User: The target is transcription elongation factor GreA from Katanobacteria, possibly just one domain of it.

Target sequence: MEDIKMLTPEGEKKLKEELSALKERRKVVMEKVKFARSLGDLSENDEYSSARDEQAFVDGKIKMIEATLKVAKVVKKDDGNKVVSLGCTVSIASNGDKTEFNLVGATEADPLNGKISCESPLGVALLAKKVGDRIDFEAPVGKVTYTILEVR

Starting binder: SEELEKETEEFEEEFRKVAKEGKDRKKARKKIRQINIAGLSVADEDSEEALQMMKELFDELMEIINQ

The predicted pose of the binder on its target:
């Protein structure tokens, strides 16, 4: 079974930035190993052992991020469209109050900071909806009706 | 899951009543919106993480109501 991870463009960008930083750190660590090796007796060199351990950690992190990026599906935010899709910012109304959140992939979800998983009940119901559409839910504190005000 | 839903529904009715009659109705209503959006945003509502998050949010609501 293919295990595809969905990312926003911002999520992909953050992973690529971390990868780049790790690759730069790897260069520094490789020079540390090279220098420590040039000092002679490696069996008594704590700098060499520590640098080797850091090298292994950095290499492992790089491999993990590269694997994630290889299987990731990046979903672009639709520009100018009024249909809710992955990557959109959605504004809804409920009982005269307006709430705004971002529709993101499951791995990027952070409900308390307004990042709603496209795989959640709210996210699934919002997908493919348009401004003016109404959606009813059995929410934790009673029944609610949300009306879509804006899709960016 | 079904048992959790019934227990939550009973608490929801009590919280709505108290929020309508509480001292800081605006603040309580804002917290209720947060609770509802957070609850609807969890893919696995029965997970320990989701249950703990919801418990903390309901505790915060009770603090607002009982000020």
């Amino acid at each position: 079974m293919e295990d595809i991870k969905m990312l926003t463009p911002e999520g992909e960008k953050k992973l690529k930035e971390e990868l780049s930083a790790l690759k730069e750190r790897r260069k520094v660590v490789m020079e540390k190993v090279k220098f420590a090796r040039s000092l002679g007796d490696l069996s008594e060199n704590d700098e060499y052992s520590s640098a080797r351990d850091e090298q292994a950690f950095v290499d492992g992190k790089i491999k993990m991020i590269e694997a994630t990026l290889k299987v990731a599906k990046v979903v672009k935010k639709d520009d100018g469209n009024k249909v809710v899709s992955l990557g959109c910012t959605v504004s809804i109304a409920s009982n005269g109050d307006k709430t705004e959140f971002n529709l993101v992939g499951a791995t990027e979800a952070d409900p308390l900071n307004g990042k709603i998983s496209c795989e959640s009940p709210l996210g699934v119901a919002l997908l493919a909806k348009k401004v003016g559409d109404r959606i009813d839910f059995e929410a934790p504190v009673g029944k609610v009706t949300y009306t879509i005000l804006e899709v960016r | 899951s079904e048992e959790l839903e019934k227990e939550t529904e009973e608490f929801e009715e009590e919280f709505r009543k108290v929020a309508k009659e509480g001292k800081d109705r605006k603040k309580a209503r804002k917290k209720i919106r947060q609770i509802n959006i957070a609850g609807l945003s969890v893919a696995d509502e029965d997970s320990e993480e989701a249950l703990q998050m919801m418990k903390e949010l309901f505790d915060e609501l009770m603090e607002i109501i009982n000020q």

All structures and binding changes here are computed by a model, with nothing measured in the lab. What does the binder mutation R33M do?

Expert: It makes the binder more likely to bind, by the model. R33 lay against the target's D97 and formed a salt bridge with it. M33 gives up that charge pair but spreads across the target's I92, A93, D97, K98, T99 and Y146, while the binder's R29 takes over the salt bridge. A flexible, nonpolar side chain probably suits this strand surface better. R33M enters the working design.

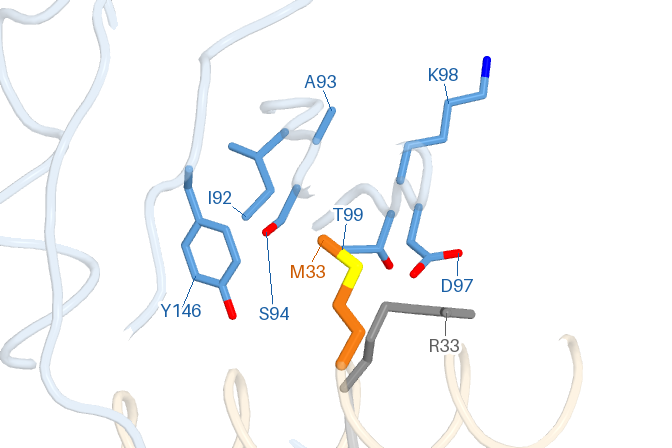
R33M beside target residues I92, D97, T99 and Y146, with the old side chain in gray, the new one in orange and the target's residues in blue. The close-ups each come from a single predicted structure, whose polar contacts are dashed; some don't hold up in repeat predictions, and the text doesn't count them.

User: What happens with N36F?

Expert: The model finds binding far less likely. N36 rests against the target's A139, P140 and V141 and hydrogen-bonds to the backbone of V141. Phenylalanine cannot make that side-chain bond and may be too bulky for this loop, though the variant has no reliable pose to check. N36 stays.

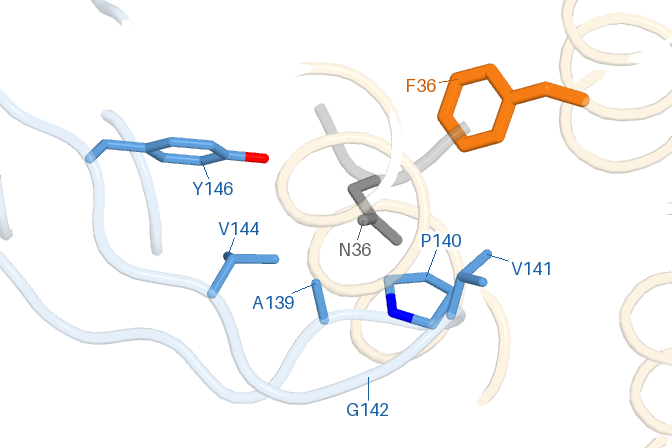
N36F overlaid on the earlier pose, near target residues A139, P140 and V141.

User: How about R29I/M33Q/I35V?

Expert: Predicted chances of binding fall sharply, so the set is dropped. It removes R29's salt bridge to the target's D97, puts a polar amide in place of M33 and shortens I35, which touched the target's V141. The model cannot place this binder with confidence, and no single mutation can be blamed.

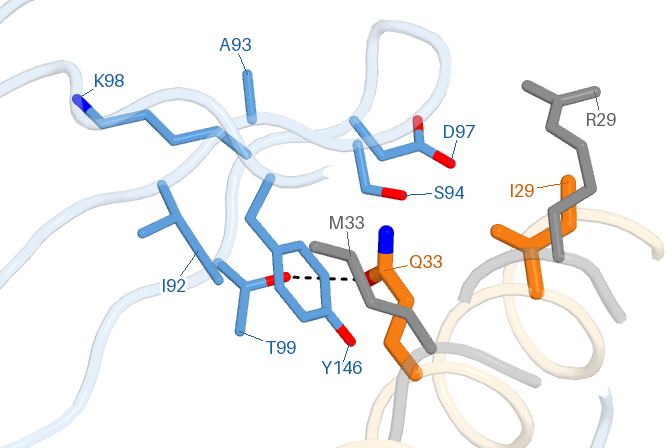
R29I and M33Q near target residues I92, D97, T99 and Y146.

User: And F11L/M33I/S41T?

Expert: This variant is also far less likely to bind, by the model, and is set aside. F11 had no consistent contact with the target, M33 covered the strand surface, and S41 sat against the target's P111 and I116. Isoleucine and threonine branch close to the backbone and may fit those sites poorly, but with simultaneous changes and no dependable pose, that is a guess.

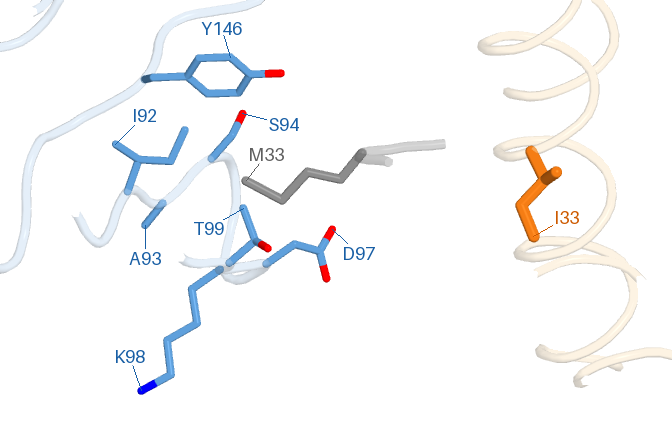
M33I overlaid on the earlier pose, near target residues I92, T99 and Y146.

User: What does E12D do?

Expert: The predicted likelihood of binding is about the same. E12 only grazed the target's V141, and the shorter D12 makes no lasting contact, so there was apparently little to lose. The working design keeps E12.

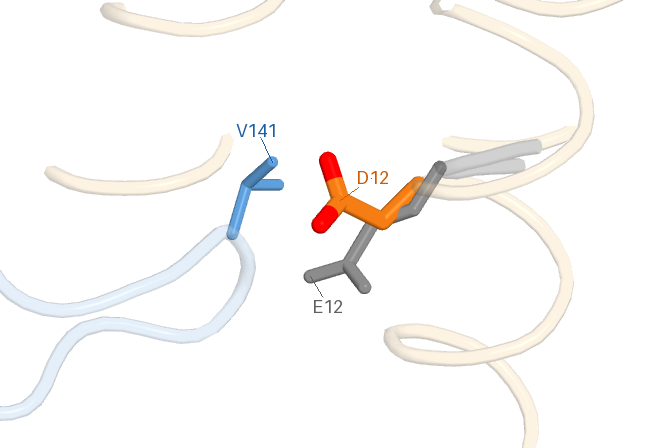
E12D near target residue V141.

User: What about A43D?

Expert: By the model, the binder becomes far more likely to bind. A43, in a binder loop, had no regular contact with the target, and D43 merely brushes the target's P121. Elsewhere, the binder's E12 gains contact with the target's P140, and F15 with P140 and V141, while I32 and F58 leave V141 and I37 leaves Y146. The new contact is too faint to explain the gain; aspartate may instead steady the loop or shift how the helices sit. A43D joins R33M in the working design.

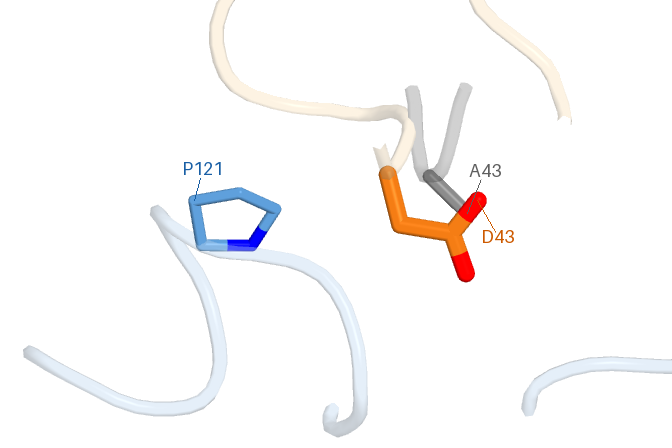
A43D near target residue P121.

User: How does N36D fare?

Expert: It is about as likely to bind as the working design, by the model. D36 keeps the contacts with the target's A139, P140 and V141, including the backbone hydrogen bond, and the binder's R16 gains a hydrogen bond to the backbone of P140. Aspartate resembles asparagine in shape and can also accept a hydrogen bond, which may be why it fits where phenylalanine did not. The mutation is not adopted in this round.

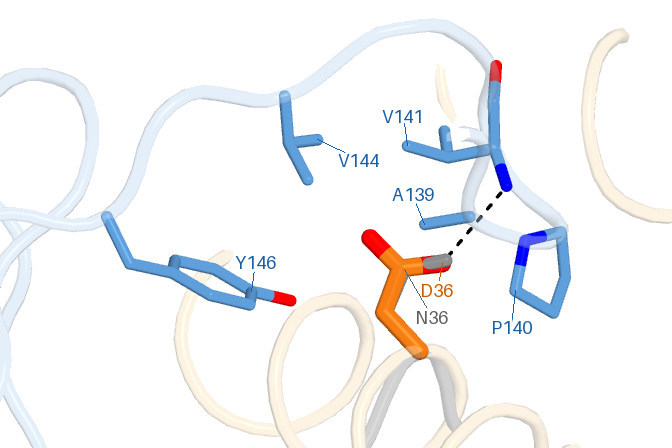
N36D beside target residues A139, P140 and V141.

User: What comes of R29H/N36F/M53F?

Expert: Binding becomes much less likely in the prediction, and no trustworthy pose emerges. The mutations replace R29 at the target's D97, N36 at the V141 backbone, and M53 against P111 and L112. N36F was very damaging alone and could account for this, so little can be said about the others. None is kept.

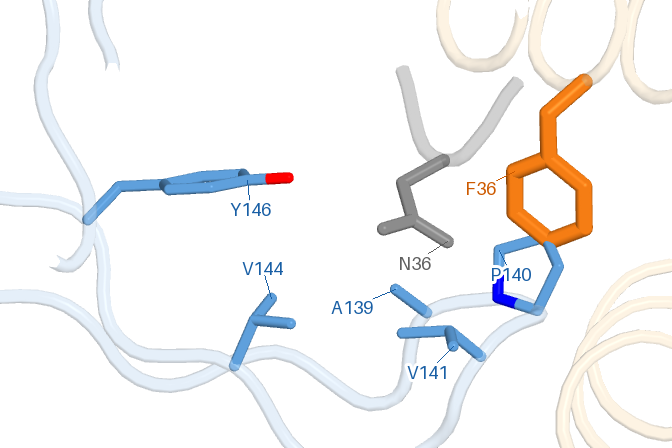
N36F overlaid on the earlier pose, near target residues P140, V141 and Y146.

User: And E45I?

Expert: The model sees essentially no change in the chance of binding. E45, in the binder loop, had no stable target contact, and I45 only skims the target's P140. A nonpolar side chain seems to add little when it hardly reaches the target. E45 remains.

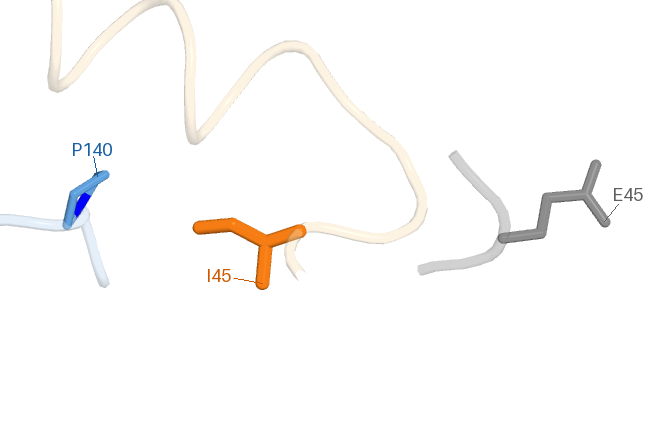
E45I near target residue P140, with the old binder overlaid on the new pose.

User: What is the effect of L40F?

Expert: The variant is less likely to bind, by the model. L40 lies against the target's F137 and A139, and its backbone hydrogen-bonds to that of the target's L122. F40 keeps all this and also reaches E138, V144 and Y146. However, the binder's N36 loses A139, P140 and its hydrogen bond to V141. The larger ring seems to gain its contacts by displacing a valuable neighbour, so L40 stays.

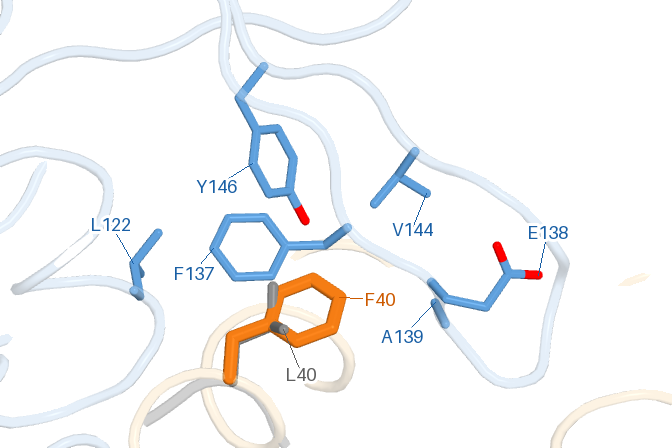
L40F among target residues L122, F137, A139, V144 and Y146.

User: What about R29Y?

Expert: The modelled chance of binding drops steeply. R29 formed a salt bridge with the target's D97, which the uncharged Y29 scarcely touches. The binder's E12 also slips off the target's P140, and F15 off P140 and V141, although I32 and F58 regain V141. The charge pair probably helps hold the binder in position, and R29 is retained.

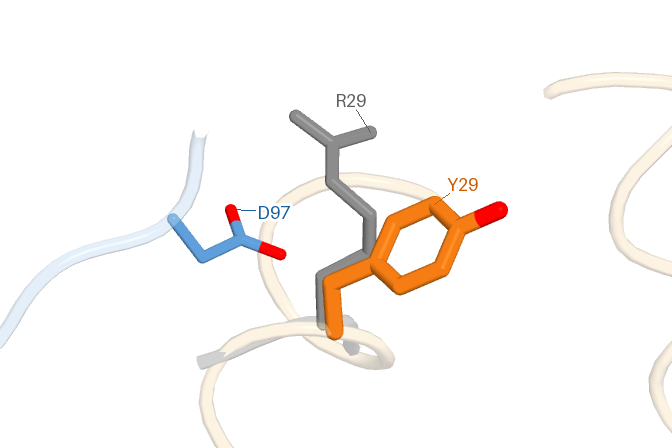
R29Y near target residue D97.

User: How does F15V turn out?

Expert: The model rates it less likely to bind. F15 rests on the target's P140 and V141, whereas V15 only just reaches V141. Valine is nonpolar too, but appears too short to cover this loop. The working design keeps F15.

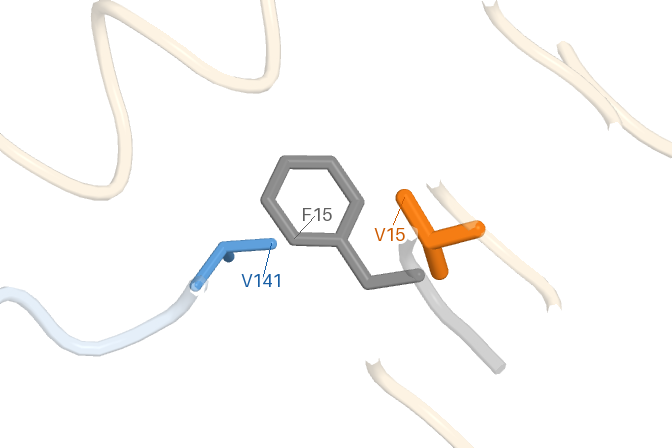
F15V near target residue V141, with the old binder overlaid on the new pose.

User: And F15L/S41D/M54Q?

Expert: Together they leave the binder far less likely to bind, by the model, and are discarded. F15L removes the ring from the target's P140 and V141, S41D brings a charge to the nonpolar P111 and I116, and M54Q puts a polar group where methionine met P140. Any of these could hurt, and the pose is too uncertain to say more.

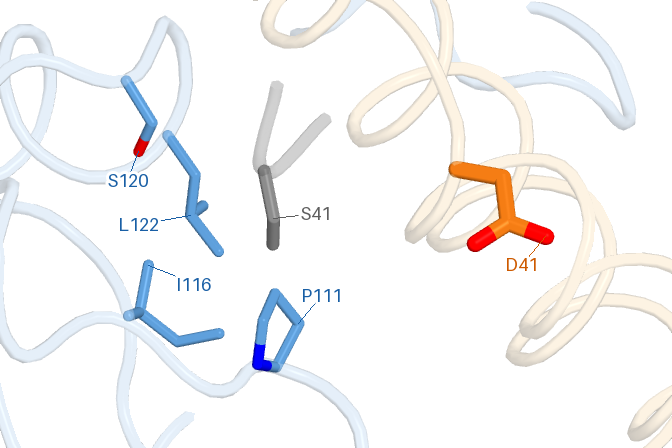
S41D overlaid on the earlier pose, near target residues P111, I116, S120 and L122.

User: What does I37V do?

Expert: It makes binding far less likely, according to the model. I37 touched the target's L122, while V37 touches F101 instead, and the binder's F15 loses the target's P140. The smaller side chain may fill this hydrophobic patch less well, though the contacts only partly explain so large a drop. I37 stays.

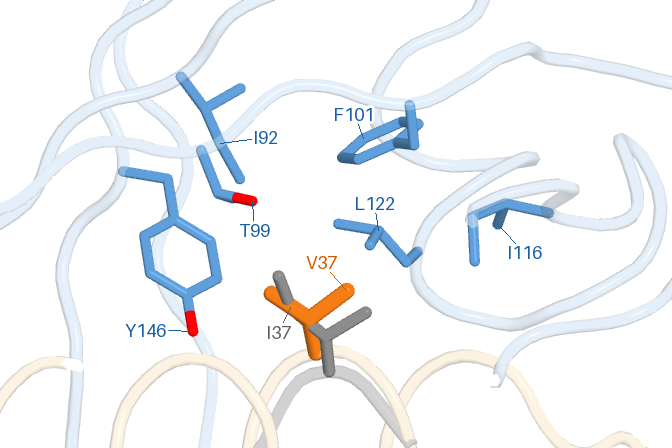
I37V among target residues F101, I116, L122 and Y146.

User: What happens with F15I?

Expert: Binding is predicted to be less likely. Like valine, I15 loses the target's P140 and makes only glancing contact with V141. The binder's I32 gains V141 and R16 hydrogen-bonds to the P140 backbone, but these do not compensate. Both substitutions suggest that the site needs the reach or flat face of the ring, so F15 is kept.

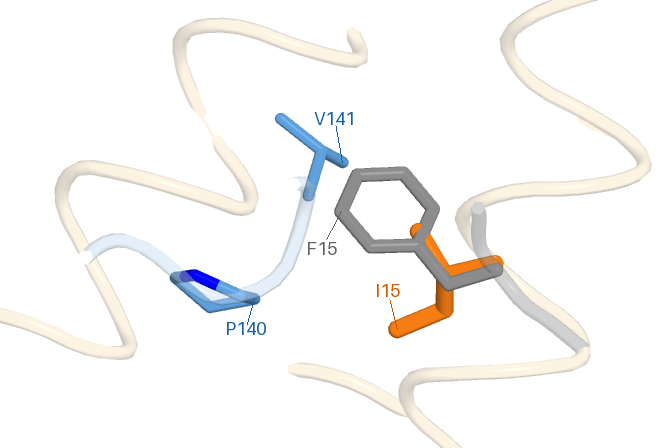
F15I near target residues P140 and V141.

User: How about N36D/A38V/Q52K?

Expert: This combination is more likely to bind, by the model. D36 preserves the contacts and hydrogen bond of N36. V38 reaches the target's P111, where A38 had no consistent contact, and position 52 stays off the target as either residue. The binder's I37 also gains the target's I116 and Y146, and L40 regains Y146. N36D alone made little difference, so the added nonpolar packing at V38 is a plausible contributor, but no variant isolates it. The whole set enters the working design.

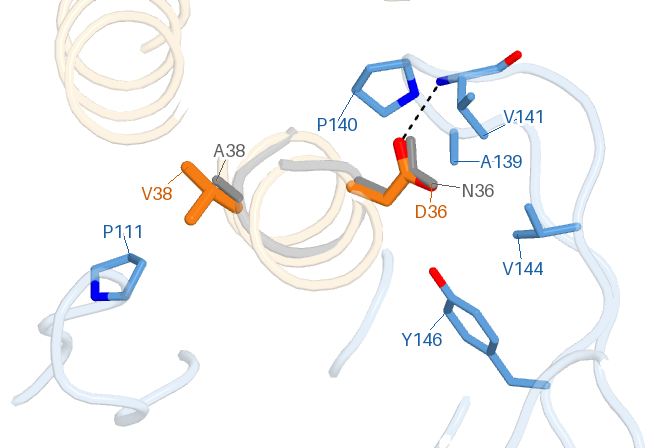
N36D and A38V beside target residues P111, A139, P140 and V141.

User: Which design comes out best overall?

Expert: The one carrying R33M/N36D/A38V/A43D/Q52K. By the model, it is far more likely to bind than the starting binder, and its interface is predicted with confidence.

Final binder: SEELEKETEEFEEEFRKVAKEGKDRKKARKKIMQIDIVGLSVDDEDSEEALKMMKELFDELMEIINQ

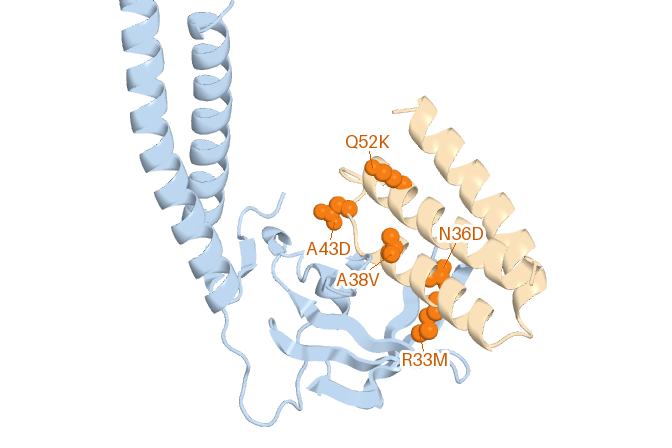
The final complex, with the target in pale blue, the binder in pale orange and side chains that differ from the start as orange spheres.

User: What does this target want from a binder?

Expert: The predictions favor an interface carried mainly by the binder's second helix. They prefer arginine at 29 to pair with the target's D97, methionine at 33 across the strands, and asparagine or aspartate at 36 to hydrogen-bond to the V141 backbone. Isoleucine at 37 and leucine at 40 fit the hydrophobic surface around the target's L122, F137 and Y146.

From the first helix, the model favors phenylalanine at 15 over the target's P140 and V141, and in the binder loop it favors aspartate at 43, perhaps indirectly. The binder's V38, S41, M53 and L57 cover the region around the target's P111 and L112, and M54 meets P140, though none was tested alone.

The predictions argue against aromatic rings at 36 or 40, smaller side chains at 15 or 37, and losing the positive charge at 29.